Student: What surface does this minibinder cover on Zymomonas aldolase?

Target: MDIHSSGHRSPHAADSSLSSAASPKTEDLFSREQATLLRFLARRNRLLATWAAEMMHLTPEEADPYTKGFVGAGFEEMDEESIISRLLGDILSANVDVEESQIRAMLDRKSIEAKRQLLGAV

Starting binder: MRRRARLRAIVRRIGRLVGRAIKAAVRRNGGVSDADLIAAYNELAPKLTDAEVFSLRNIINVLIEAFD

A model of the two together, with the target as the first chain:
């Protein structure tokens, strides 16, 4: 619980006996960095999936599970080439013509938009 | 690239596990609820190291927020 927590930014290598209160703050910084990455990926991918659902003319009832599935799949494979390949496959499978270059442009735009939305939200 | 690479590797591994759980929930239920996400946490967490559970908790929380 509260062990009179205090922060420090350095490893504990030099301090041999007493655990300092800095440990909770060090883990908190690690958690914030990880959460920042994850929020960006989730937001960008939700924006991409929303666009793809519109391209495929999904109803709201269809778009919701598609979007959630797409965001989840984006955590399976986080690299941009995998995201582009998945979007291409999904939209072409729905018999909608799309080119990889259109998807790349949209990825770039949704990346910028996601960063703007996350900056504005908190 | 050392610390960030390790962080990315853990997130990718845990992301794969969670992504599979989401896919299964979509197939099973036609959607993903908070309860599905919590169930994935409860099933996965006992099998993971403390560092991996930390990443799992972050991923689950981000998804609950994102799916709101």
């Amino acid at each position: 619980m509260d062990i009179h927590s205090s922060g420090h930014r350095s490893p504990h290598a030099a301090d041999s006996s007493l655990s300092s209160a800095a440990s909770p703050k060090t883990e908190d910084l690690f958690s914030r960095e990880q959460a920042t990455l994850l929020r960006f990926l989730a937001r960008r991918n939700r924006l991409l999936a929303t666009w793809a659902a519109e391209m495929m003319h999904l109803t709201p009832e269809e778009a919701d599970p598609y979007t959630k599935g797409f965001v989840g799949a984006g955590f399976e494979e986080m690299d941009e080439e995998s995201i582009i390949s998945r979007l291409l496959g999904d939209i072409l499978s729905a018999n909608v013509d799309v080119e990889e270059s259109q998807i790349r442009a949209m990825l770039d735009r949704k990346s910028i938009e996601a960063k703007r939305q996350l900056l504005g939200a908190v | 690239m050392r610390r960030r690479a390790r962080l990315r590797a853990i997130v990718r591994r845990i992301g794969r596990l969670v992504g599979r759980a989401i896919k299964a929930a979509v197939r099973r239920n036609g959607g993903v609820s908070d309860a599905d996400l919590i169930a994935a946490y409860n099933e996965l967490a006992p099998k993971l190291t403390d560092a991996e559970v930390f990443s799992l908790r972050n991923i689950i929380n981000v998804l609950i927020e994102a799916f709101d």

Tutor: Mainly two helical stretches, target T26 to R46 and D64 to E76, where nonpolar F30, L38 and F75 lie among charged residues. All structures and binding effects here are computed estimates that only experiments could confirm. Each mutant is built on and compared with the template, our best design so far.

Student: In binder helix 3, N58 hydrogen-bonds to target S31, I59 touches target L38 and F75, and F67 touches target K68 and V71. Would N58D+I59A+F67M help or hurt?

Tutor: Hurt badly, the predictions say. The binder shifts, losing the S31 bond and V71 contact, and its A59 hardly reaches L38 or F75. Thinner packing probably contributes.

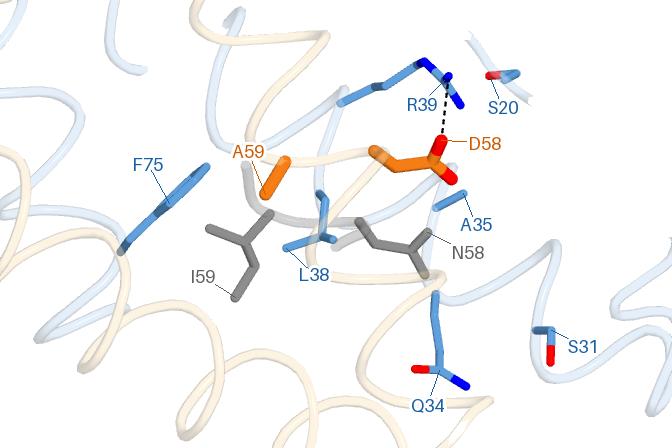
N58D+I59A near target S31, L38 and F75, with old side chains gray, new ones orange and target residues blue. Only one of the repeated predictions is pictured each time, with dashes for its possible hydrogen bonds; some don't hold up in repeat predictions, and the text doesn't count them.

Student: In helix 1, binder L7 touches target F30, E33 and Q34, while G19 grazes target G72 and E76. How does L7R+G19Y fare?

Tutor: It is predicted to fare worse. Binder R7 keeps only F30, and Y19 meets target G69, G72 and A73, but binder K23 loses its salt bridge to E76. Tyrosine may wedge the helices apart.

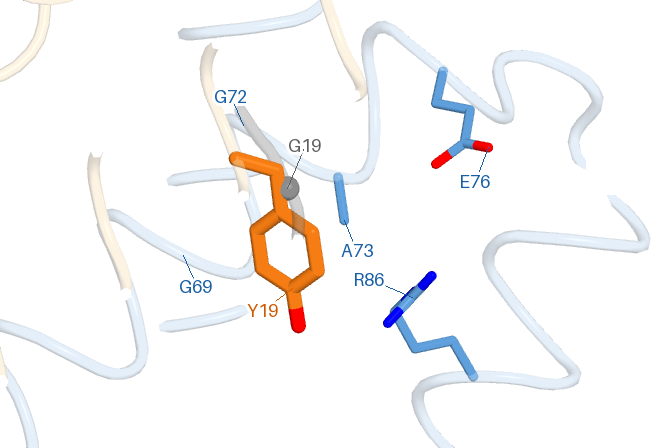
G19Y beside target G69, G72, A73 and E76.

Student: Also in helix 1, binder R8 has no lasting contact and I22 touches target G72. Is R8E+I22V a better binder?

Tutor: Yes, it is predicted to be, and becomes the template. Binder V22 keeps G72, E8 lies against target F30, and binder R4 gains a salt bridge to target E33. Either swap might reseat the helix favorably.

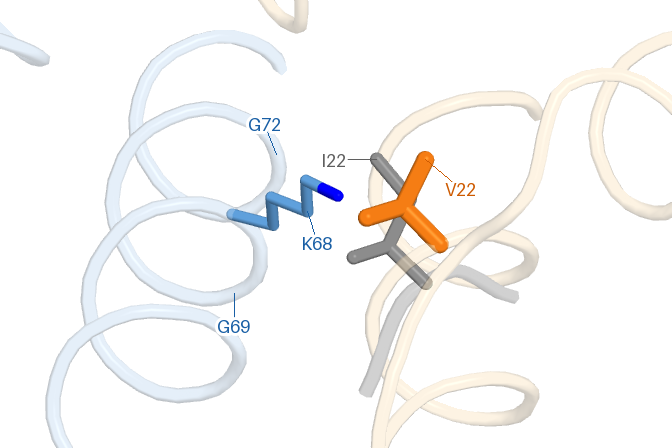
I22V beside target K68, G69 and G72.

Student: Binder loop residue G31 grazes target P65, and F54 in helix 3 touches target S31. What does G31T+F54T do to binding?

Tutor: It strengthens predicted binding, so both swaps stay. Binder T54 scarcely reaches S31, but T31 hydrogen-bonds to target D64 and K68. Its added hydroxyl plausibly anchors the loop, though the swaps' effects aren't separated.

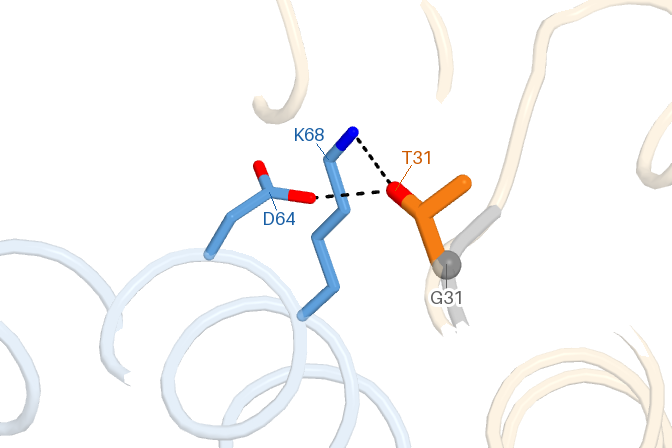
G31T with target D64 and K68, the old binder laid onto the new pose.

Student: Binder V22 touches target G72, T31 holds those bonds, and S55 in helix 3 grazes target Q34. With V22T+T31Y+S55Q, would binding suffer?

Tutor: Yes, modelled binding suffers greatly. Binder T22 and Q55 keep similar contacts, but Y31 finds no stable partner, and binder V32 loses its backbone bond to target K68. The loop seems to come unmoored.

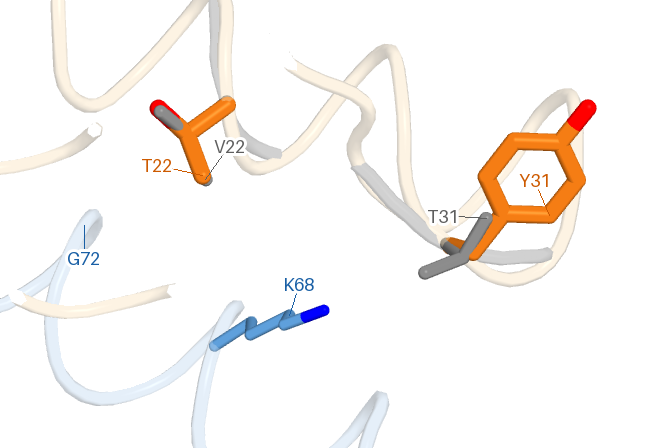
V22T+T31Y with target K68 and G72, the old binder laid onto the new pose.

Student: In helix 1, binder R16 rests on target E76, and V26 on target P65. Would R16K+V26F help or hurt?

Tutor: It is expected to hurt considerably. Both contacts persist and binder K16 pairs with target E77, yet binder T31 loses its hydrogen bonds. The bulky ring may displace the neighboring loop.

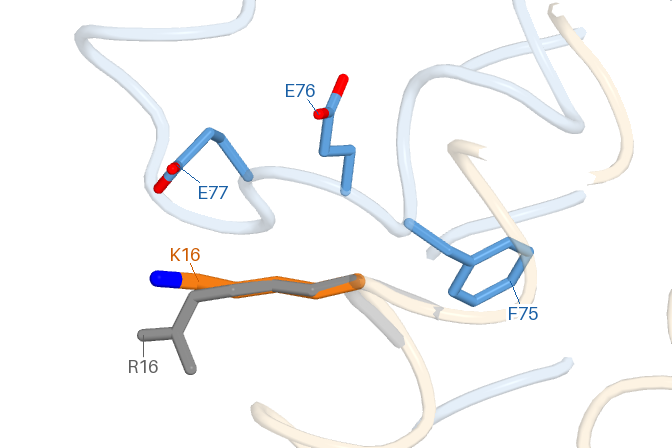
R16K near target E76 and E77, the old binder laid onto the new pose.

Student: Binder T54 grazes target S31, and F67 touches target K68 and V71. How does T54S+F67Q fare?

Tutor: About equally in the predictions, so the template stays. Binder Q67 keeps only K68, and T31 loses its bonds. A new salt bridge from binder R20 to target E76 may compensate.

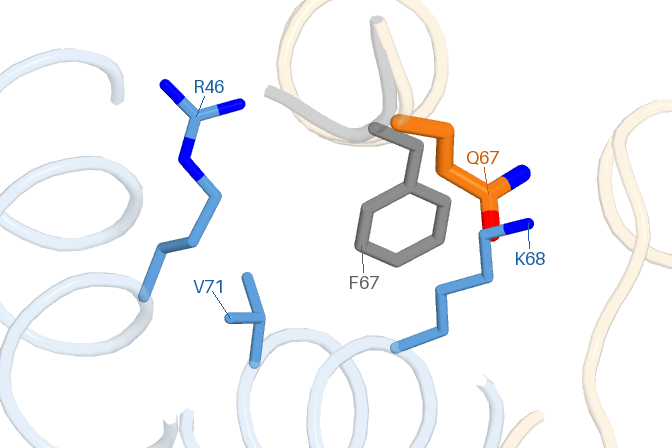
F67Q near target R46, K68 and V71.

Student: Binder R2, in a loop, lacks a steady partner. In helix 3, I59 touches target L38 and A66's backbone bonds to target R46. Is R2S+I59Q+A66T a better binder?

Tutor: Yes, as modelled, and it becomes the template. Binder S2 stays free, Q59 touches target L38 and F75, and T66 keeps the bond while nestling against target A42 and R46. Fuller packing along helix 3 is a likely reason.

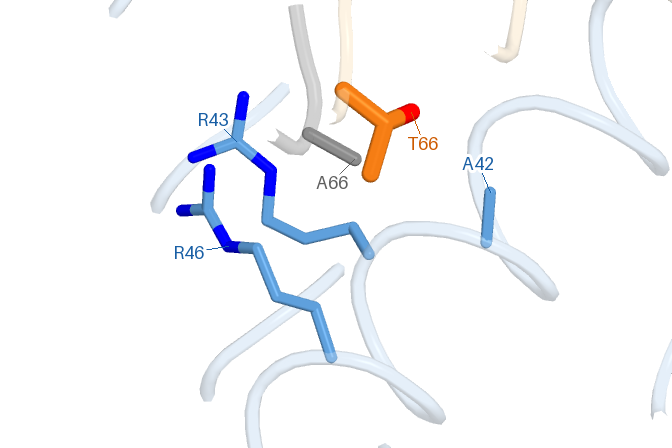
A66T beside target A42, R43 and R46.

Student: Binder K23 in helix 1 pairs with target E76, loop G30 grazes target D64 and P65, and V53 in helix 3 has no regular contact. What does K23R+G30F+V53L do?

Tutor: It sharply weakens predicted binding. No reliable bound structure emerges, so contacts can't explain it. Possibly the loop needs glycine's flexibility.

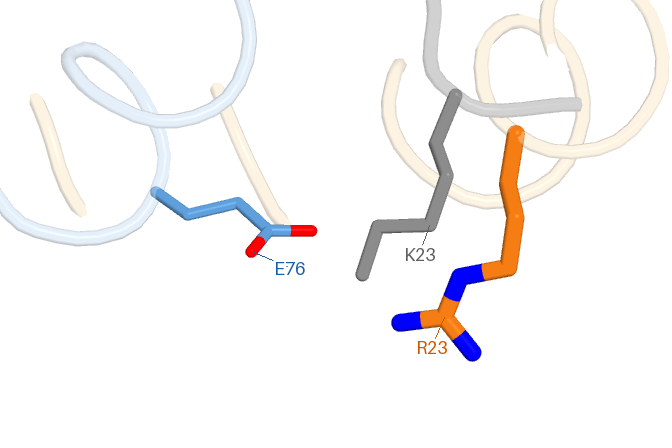
K23R near target E76, the mutant laid onto the template's pose.

Student: Binder L7 touches target F30, and F67 touches target K68 and V71. With L7F+F67M, would binding suffer?

Tutor: Yes, severely, by prediction. The mutant can't be placed with confidence, leaving the responsible swap unclear.

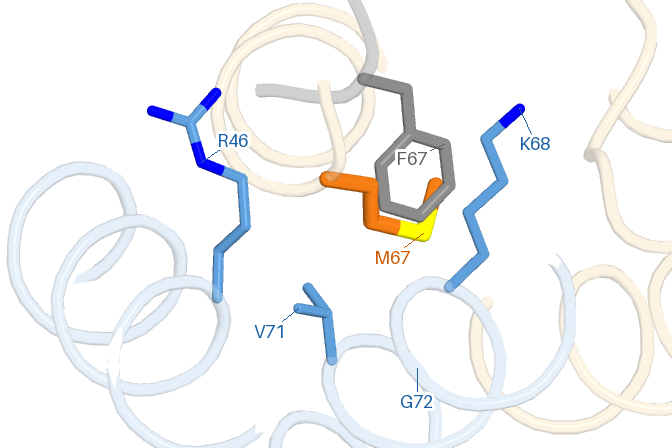
F67M near target K68 and V71, the mutant laid onto the template's pose.

Student: Take those same binder residues, plus N58, which bonds to target S31. Would L7E+N58F+F67W help or hurt?

Tutor: Hurt, in the computed result. Binder E7 takes over the S31 bond, F58 meets target F30, and W67 keeps only target K68. Binder R4 and E8 leave F30, so the phenylalanine may compete with helix 1 for that spot.

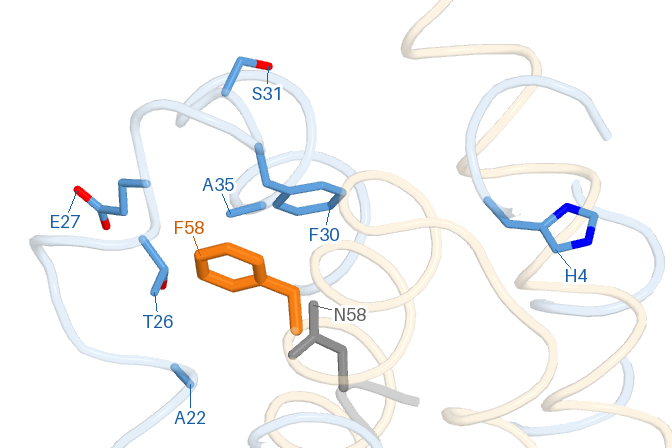
N58F near target E27, F30 and S31.

Student: In this template, binder L7 touches target F30, and G19 still grazes target G72 and E76. How does L7R+G19Y fare here?

Tutor: Worse again, as predicted. Binder R7 keeps F30 and Y19 meets target G69, G72 and A73, but binder R4 loses target F30 and E33. Crowding by tyrosine could be shifting helix 1.

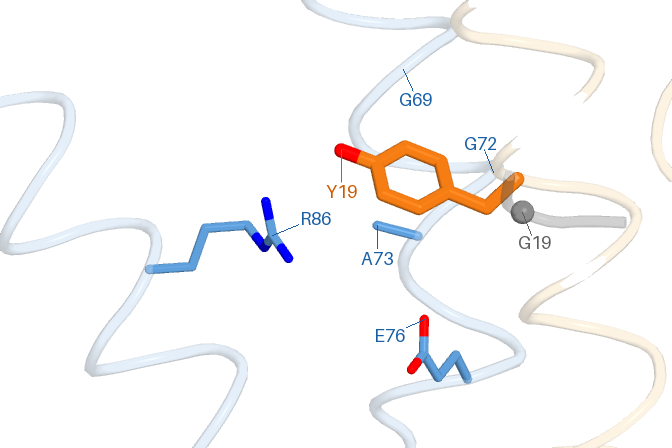
G19Y beside target G69, G72 and A73.

Student: Binder R57 and N61 in helix 3 lack lasting contacts, and terminal D68 grazes target R46. Is R57K+N61Y+D68Q a better binder?

Tutor: No, it is predicted to be on par, and the template stays. None of the new side chains engages the target steadily, which probably explains the tolerance, although helix 1 trades some contacts.

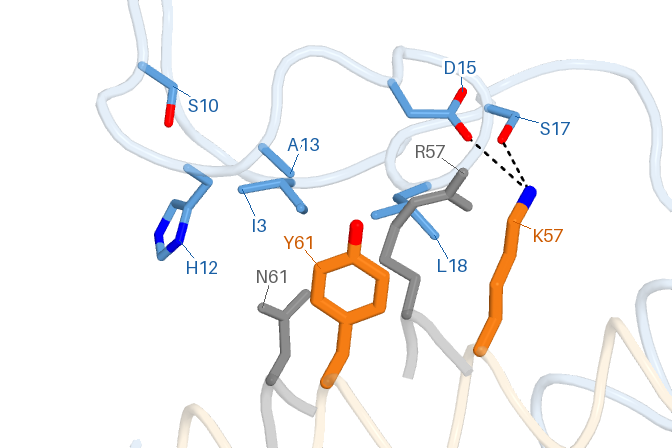
R57K+N61Y with target H12, D15 and L18.

Student: Binder L7 touches target F30. In helix 3, D50 has no steady partner and T54 grazes target S31. What does L7R+D50S+T54F do?

Tutor: Nothing notable; modelled binding holds steady, as does the template. Binder R7 keeps F30 and pairs with target E27, F54 touches S31, and S50 stays free. This hints that G19Y drives the earlier L7R+G19Y losses, and G31T the G31T+F54T gain.

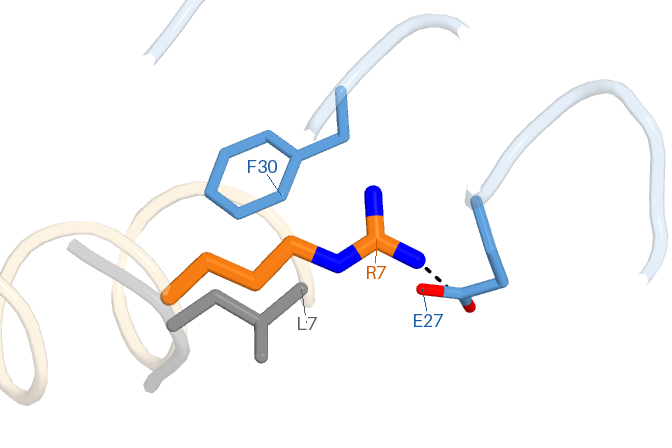
L7R with target E27 and F30, the old binder laid onto the new pose.

Student: Binder L7 rests on target F30, and G30 skims target D64 and P65. With L7M+G30S, would binding suffer?

Tutor: Yes, predicted binding drops steeply, with no dependable structure to inspect. Both mutants replacing binder G30 fare badly, suggesting a loop shape that needs glycine, though neither isolates it.

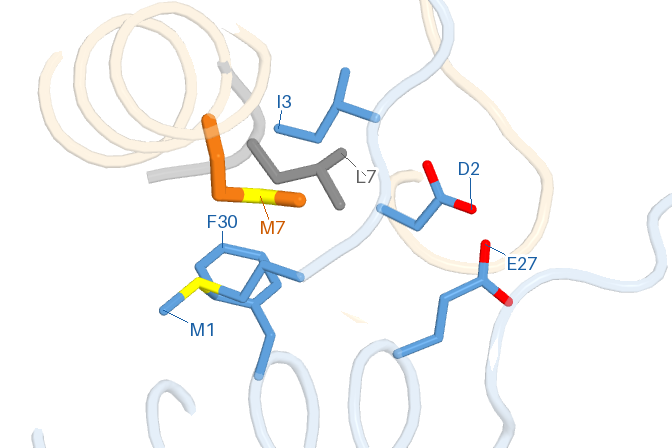
L7M near target E27 and F30.

Student: Binder R4 in helix 1 touches target F30 and pairs with target E33, while F67 touches target K68 and V71. Would R4K+F67G help or hurt?

Tutor: It is computed to hurt greatly, and the binder's placement is uncertain. Glycine removes the side chain and may fray the helix end, but losing arginine could matter too.

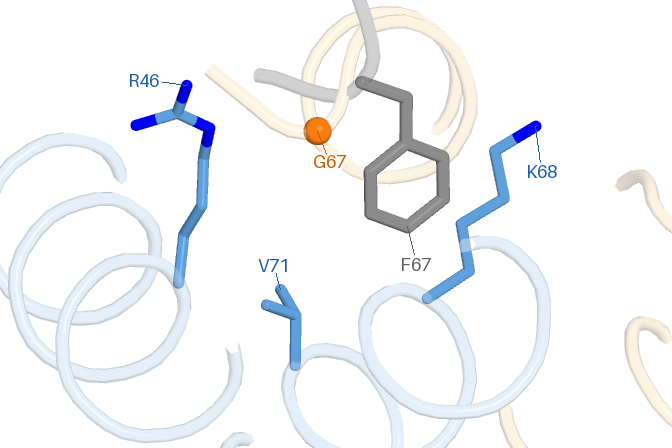
F67G near target R46, K68 and V71.

Student: Which design ranks highest overall?

Tutor: The template carrying R2S+R8E+I22V+G31T+F54T+I59Q+A66T. It is predicted to bind far better than the start, with a confidently modelled interface.

Its sequence: MSRRARLEAIVRRIGRLVGRAVKAAVRRNGTVSDADLIAAYNELAPKLTDAEVTSLRNQINVLIETFD

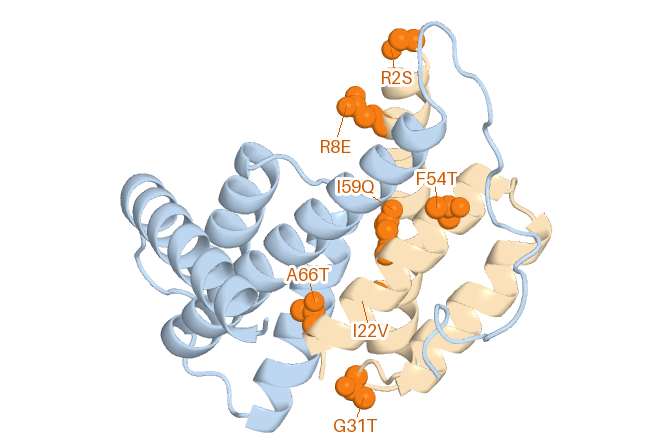
The final complex, target pale blue and binder pale orange, with side chains that differ from the start as orange spheres.

Student: What does this target want from a binder?

Tutor: The predictions favor surrounding target F30 with binder R4, L7, E8 and V11, and pairing positive binder R3, R4 and K23 with target E27, E33 and E76. They favor compact valines at binder 22 and 26, and a small hydrogen-bonding threonine at 31 facing target D64 and K68.

Along helix 3, they favor binder N58 bonding to target S31, binder Q59, V62 and L63 covering target L38 and F75, binder E65 pairing with target R39, and binder T66 against target A42 and R46. Binder F67 suits target K68 and V71, though glutamine appears tolerable.

They argue against bulk at binder 19, 26 and 31, replacing G30, and stripping down 59 or 67. Since every mutant combines swaps, these single-position preferences remain inferences.